Researcher: The target is a CdiI immunity protein domain-containing protein from Streptomyces: MAVPHEDLVQMITDILSPKAAVRDRAADTTTDLTSSYSEEDVRVLVRALAAAAALESNQSALEAQLHAISEIDVTGLAHPDDFYYLRQINRETLPEQLEEYLRDLFEE

The starting antibody Fv, numbered sequentially along each chain, is: VH: QVQLVQSGAEVKKPGASVKVSCKASGYTFTYYIMNWVRQAPGQGLEWMGEIAPGLGEAYYDEKFQGRVTMTRDTSISTAYMELSRLRSDDTAVYYCARGKKTLYDALLYWGQGTTVTVSS VL: DIQMTQSPSFLSASVGDRVTITCRASQSISSFLAWYQQKPEKAPKRLIYKASSLESGVPSRFSGSGSGTEFTLTISSLQPEDFATYYCQQYYRIPETFGQGTKLEIK

The predicted pose of the binder on its target:
Amino acid sequence: MAVPHEDLVQMITDILSPKAAVRDRAADTTTDLTSSYSEEDVRVLVRALAAAAALESNQSALEAQLHAISEIDVTGLAHPDDFYYLRQINRETLPEQLEEYLRDLFEE
Amino acid sequence: QVQLVQSGAEVKKPGASVKVSCKASGYTFTYYIMNWVRQAPGQGLEWMGEIAPGLGEAYYDEKFQGRVTMTRDTSISTAYMELSRLRSDDTAVYYCARGKKTLYDALLYWGQGTTVTVSS
Amino acid sequence: DIQMTQSPSFLSASVGDRVTITCRASQSISSFLAWYQQKPEKAPKRLIYKASSLESGVPSRFSGSGSGTEFTLTISSLQPEDFATYYCQQYYRIPETFGQGTKLEIK
Repeated sequence: MAVPHEDLVQMITDILSPKAAVRDRAADTTTDLTSSYSEEDVRVLVRALAAAAALESNQSALEAQLHAISEIDVTGLAHPDDFYYLRQINRETLPEQLEEYLRDLFEE
Repeated sequence: QVQLVQSGAEVKKPGASVKVSCKASGYTFTYYIMNWVRQAPGQGLEWMGEIAPGLGEAYYDEKFQGRVTMTRDTSISTAYMELSRLRSDDTAVYYCARGKKTLYDALLYWGQGTTVTVSS
Repeated sequence: DIQMTQSPSFLSASVGDRVTITCRASQSISSFLAWYQQKPEKAPKRLIYKASSLESGVPSRFSGSGSGTEFTLTISSLQPEDFATYYCQQYYRIPETFGQGTKLEIK
């Protein structure tokens, strides 16, 4: 079953909002619907969350985005290249807790 | 088994462009980043850039920015590297290469290399 | 960008010698360092990944160590087939960068 198109567009818009509080809440909200996502929904949402995370300067929003990606990845519906933009994150400056999300997604 | 087969040698004049192809087989082409690395005669390895074939997004080393374009055709599992405004110091062997893991990995699988010679 | 500096640039050694090649990063790359062997007219061959993990099929006389900014490739007893050029590479972040290489020659 898929999320309605208008709802998906709104979720993506909020994920990429210029306001950190909106990005933070949007990321959290994506985890509420994981049983409803189609493969296409998962791929688009993971790409949007990864892009937002790559540009994120707010630590709370970044944590919400990385957590949301991890939760949605449990569906098994994301493709490996959907995570591409996470390569842009400067891992050296991340708190250990946040760096662990990246380690869990991409490392042994 | 993973195999990367590159196009044949090229001889070009300064100012021309070259487009090297890299046909992938033995794996899901869109799942792995494709890298391009070159090596001038008697010189070391130089990373040029990468492409995520599923997205079509590419990232280039700054020294090639504005002259290099990396593309792909997913229908034939083929990556391309085009270098424009060629100079004699672009004479090199050009490799495509891929890691073992999808994103964060060093290069394990290499094409056979494509010799590009730039001379007047 | 992360600069990778290898030393020495040239190394002359005899069969049976223990040799050490060093690679230094301009900033921390954690353990995201690979070592390659390249013979003339061939593509590079990955020997070691993640600083110390030996690639399948690579002889156990090859070993890697280090983390952060300082890394070492060691060949414990040099064999005739080990005369080649060796490169380190960081893959911690893009642009991924190579060291300038170490040419290992027979004495």

Modeller: All structures and binding outcomes here are computed predictions, not assay measurements.

Researcher: What does heavy-chain I33→W, in CDR-H1, do?

Modeller: Predicted affinity falls. The isoleucine rests against target Y84 and R87, whereas the tryptophan variant has no reliable pose. Its rings may fit that space poorly.

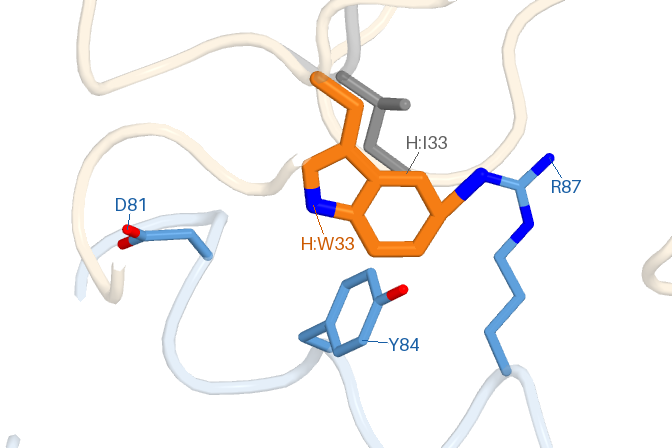
Heavy-chain I33→W, with the old side chain gray, the new one orange, and target D81, Y84 and R87 blue. Here and below, any dashes link polar atoms that lie close in one sampled model; some don't hold up in repeat predictions, and the text doesn't count them.

Researcher: And heavy-chain I33→E?

Modeller: It also scores below the parent, still the starting design. Glutamate could in principle pair with target R87, but no dependable structure emerges. Both trials suggest a preference for a moderately sized nonpolar side chain.

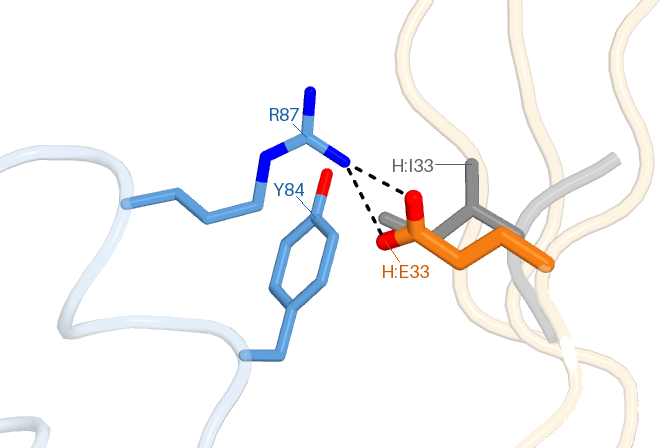
Heavy-chain I33→E beside target Y84 and R87.

Researcher: How about light-chain Y92→L, in CDR-L3?

Modeller: Predicted affinity rises sharply, and this becomes the parent. The tyrosine lies against target R91 and hydrogen-bonds to the backbone of target E92. Leucine keeps the R91 contact, and the backbones of light-chain L92 and Y91 now hydrogen-bond to target R87. Meanwhile, R87 loses its contact with heavy-chain I33 and its salt bridge with heavy-chain E50, and light-chain F32 leaves target E107. The smaller side chain may let the loop settle around R87, outweighing those losses.

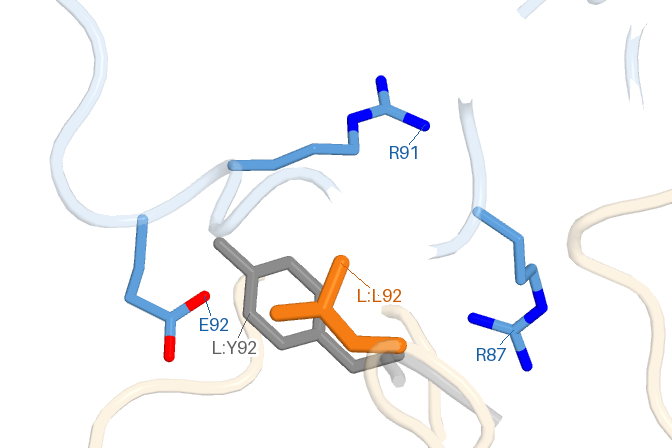
Light-chain Y92→L with target R87, R91 and E92.

Researcher: What happens with heavy-chain A52→S, in CDR-H2?

Modeller: The calculation favors it, so it joins the parent. Both residues sit against target Y84. Serine adds a hydroxyl with little bulk, but the contacts don't explain the gain.

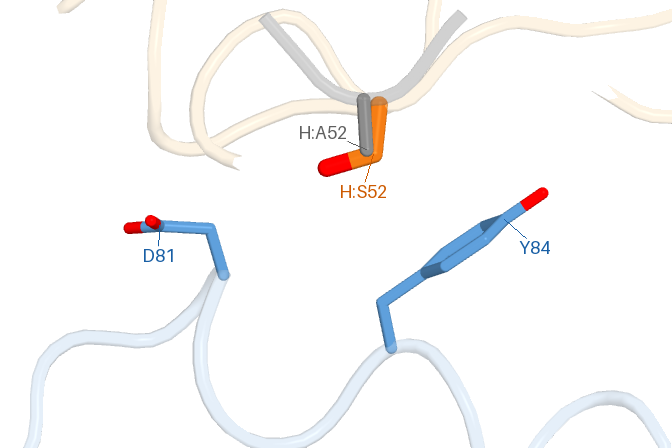
Heavy-chain A52→S near target D81 and Y84.

Researcher: And heavy-chain Y31→T, in CDR-H1?

Modeller: It is predicted to impair binding severely. The tyrosine lies against target H79 and P80, and the variant cannot be placed with confidence. Threonine is probably too short to replace the ring's broad surface.

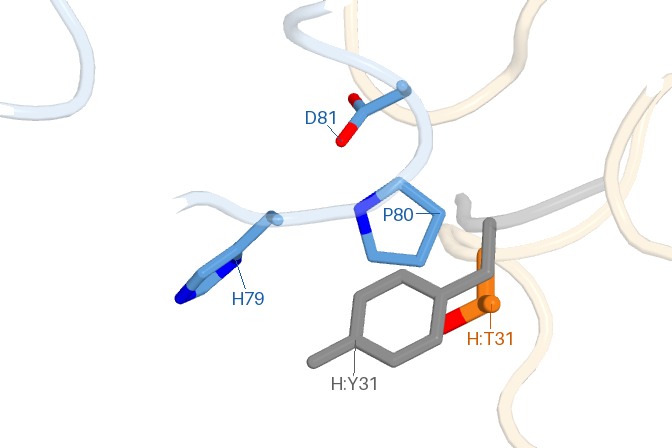
Heavy-chain Y31→T with target H79, P80 and D81.

Researcher: How does heavy-chain S52→L fare?

Modeller: It scores far below the parent. Leucine keeps the contact with target Y84 and reaches target D81, which also gains hydrogen bonds to the backbones of heavy-chain G54 and L55. However, heavy-chain L55 trades its packing against target Y84 and Y85 for D81, and heavy-chain Y31 loses target H79. The bulk seems to push the loop off the two target tyrosines.

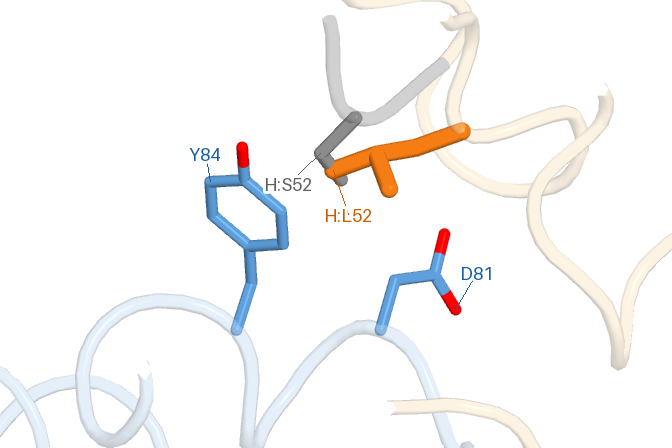
Heavy-chain S52→L beside target D81 and Y84.

Researcher: What about heavy-chain E50→W, in CDR-H2?

Modeller: The calculation strongly disfavors it. The parent's glutamate hydrogen-bonds to target Y84, and the variant has no trustworthy pose. Losing that hydrogen-bond acceptor is a plausible cause.

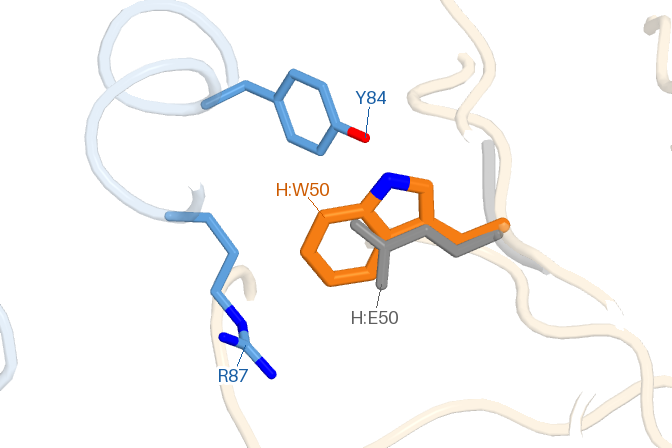
Heavy-chain E50→W, laid onto the parent's pose, with target Y84 and R87.

Researcher: And heavy-chain G54→D, in the same loop?

Modeller: Predicted affinity falls steeply. The glycine only grazes target R47 and D81, and the variant's placement is uncertain. The loop may need glycine's small size or backbone freedom.

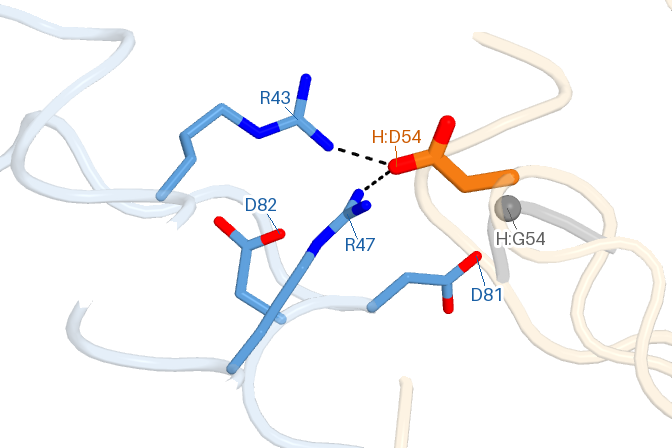
Heavy-chain G54→D among target R43, R47, D81 and D82.

Researcher: What does heavy-chain S52→M give?

Modeller: It is predicted to destabilize the complex greatly. No reliable structure shows what replaces serine's contact with target Y84. Methionine is more flexible than leucine but presumably still too large.

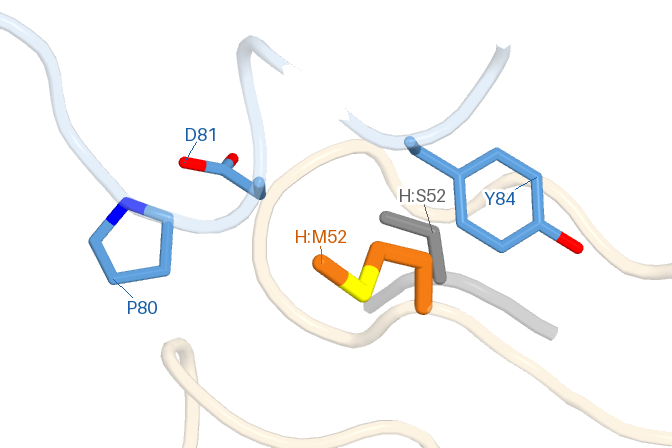
Heavy-chain S52→M with target P80, D81 and Y84.

Researcher: How does heavy-chain E50→V compare with the parent?

Modeller: It scores far below, with no convincing pose. Valine cannot make glutamate's hydrogen bond to target Y84. Since small and large replacements are both disfavored, the carboxylate probably matters more than size.

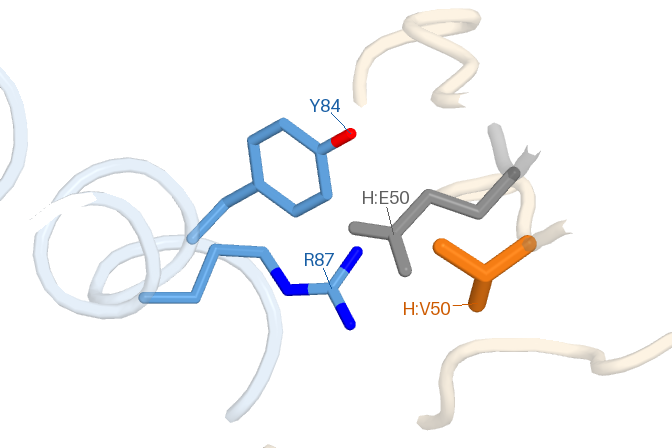
Heavy-chain E50→V near target Y84 and R87.

Researcher: And heavy-chain S52→T?

Modeller: This substitution is heavily disfavored by the calculation. Threonine keeps the hydroxyl and adds only a methyl group, yet the pose becomes uncertain. The space beside target Y84 may be too tight even for that branch.

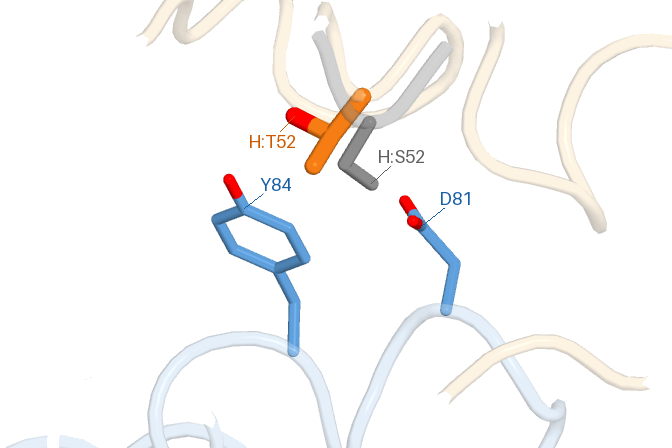
Heavy-chain S52→T beside target D81 and Y84.

Researcher: What about heavy-chain G54→A?

Modeller: Predicted affinity falls a long way, and the model settles on no dependable arrangement. Alanine is neutral, so repulsion from target D81 cannot explain both trials here. That points again to limited room or a backbone shape that suits glycine.

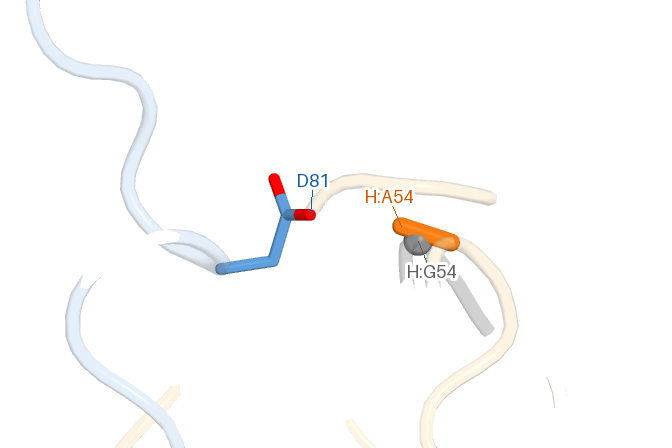
Heavy-chain G54→A next to target D81.

Researcher: How does light-chain E96→Q, in CDR-L3, fare?

Modeller: It is predicted to impair binding greatly. Glutamate forms a salt bridge with target R87, whereas glutamine hardly reaches it. The two are nearly the same size, so the negative charge is probably what counts.

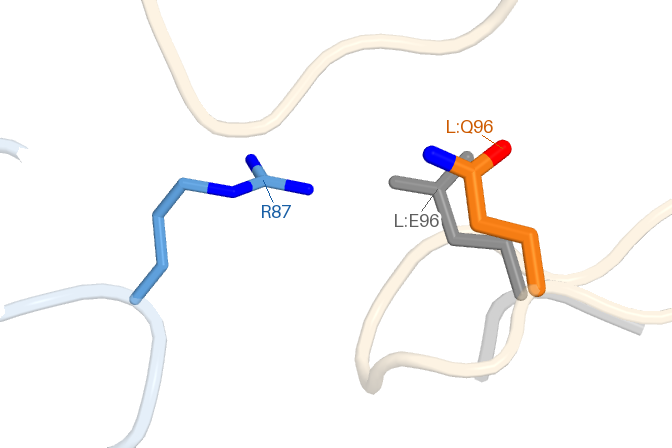
Light-chain E96→Q with target R87.

Researcher: And heavy-chain E57→D, in CDR-H2?

Modeller: It scores above the parent and is carried forward. Glutamate both hydrogen-bonds to target Y85 and rests against it, while aspartate keeps only the hydrogen bond. The shorter side chain may give up less freedom in forming that bond, though the contacts alone don't explain the gain.

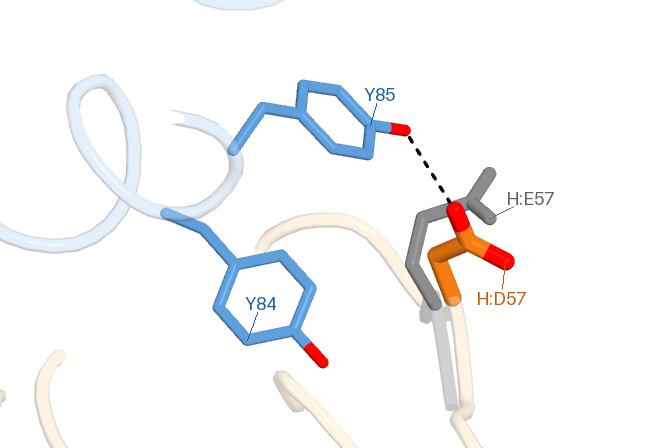
Heavy-chain E57→D near target Y84 and Y85.

Researcher: What happens with heavy-chain T102→W, in CDR-H3?

Modeller: Predicted affinity falls sharply. Tryptophan keeps threonine's contact with target P80 and adds target F83 and F106. But target R87 returns to heavy-chain I33 and E50, restoring the E50 salt bridge, and loses its hydrogen bonds to the backbones of light-chain Y91 and L92. This reverses the rearrangement seen with light-chain Y92→L, suggesting that those bonds are worth more than the added nonpolar contact.

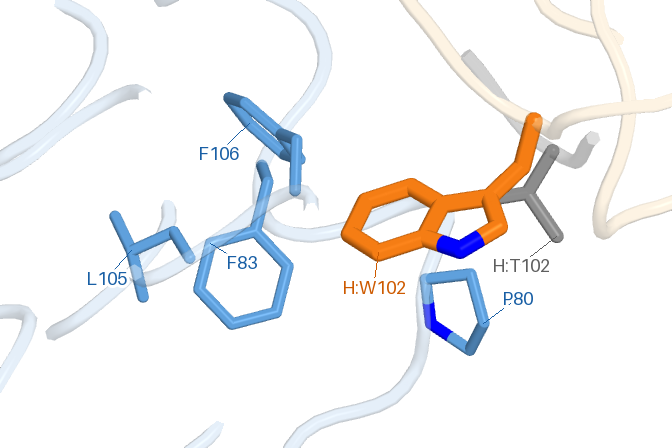
Heavy-chain T102→W with target P80, F83, L105 and F106.

Researcher: Which design ranks highest overall?

Modeller: The one with light-chain Y92→L and heavy-chain A52→S + E57→D. Its predicted affinity is far above the start's, and its interface is modelled with confidence. Its sequence is: VH: QVQLVQSGAEVKKPGASVKVSCKASGYTFTYYIMNWVRQAPGQGLEWMGEISPGLGDAYYDEKFQGRVTMTRDTSISTAYMELSRLRSDDTAVYYCARGKKTLYDALLYWGQGTTVTVSS VL: DIQMTQSPSFLSASVGDRVTITCRASQSISSFLAWYQQKPEKAPKRLIYKASSLESGVPSRFSGSGSGTEFTLTISSLQPEDFATYYCQQYLRIPETFGQGTKLEIK

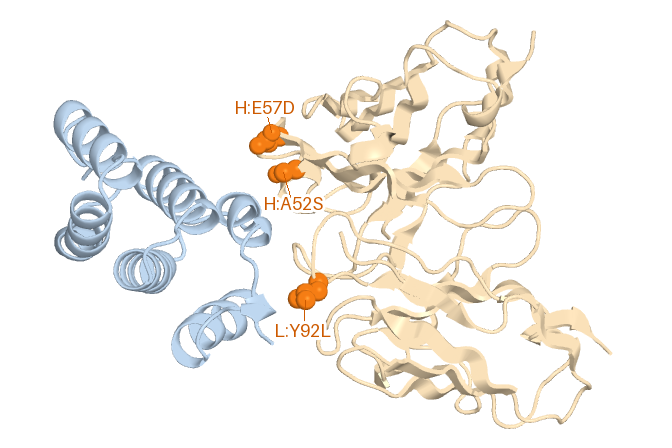
The final complex, with the target pale blue, the binder pale orange, and side chains that differ from the start as orange spheres.

Researcher: What does this target want from a binder?

Modeller: The predictions favor an interface built around target R87, Y84 and Y85. For R87, they favor a negative charge at light-chain 96 and backbone hydrogen bonds from light-chain 91 and 92, with leucine preferred to tyrosine at 92. Around Y84, they favor isoleucine at heavy-chain 33, a hydrogen-bonding glutamate at heavy-chain 50 and a small serine at heavy-chain 52. Y85 suits a short acidic side chain at heavy-chain 57, and target H79 and P80 suit an aromatic ring at heavy-chain 31.

Heavy-chain L55, L103 and Y104 supply further modelled packing, and light-chain R93 forms a salt bridge with target E92, though no trial tests them.

The calculations disfavor anything tried that is larger than serine at heavy-chain 52, replacing heavy-chain G54, and removing the carboxylate from heavy-chain E50 or light-chain E96. They also disfavor bulk that gains contacts while disturbing the hold on target R87 or the two target tyrosines.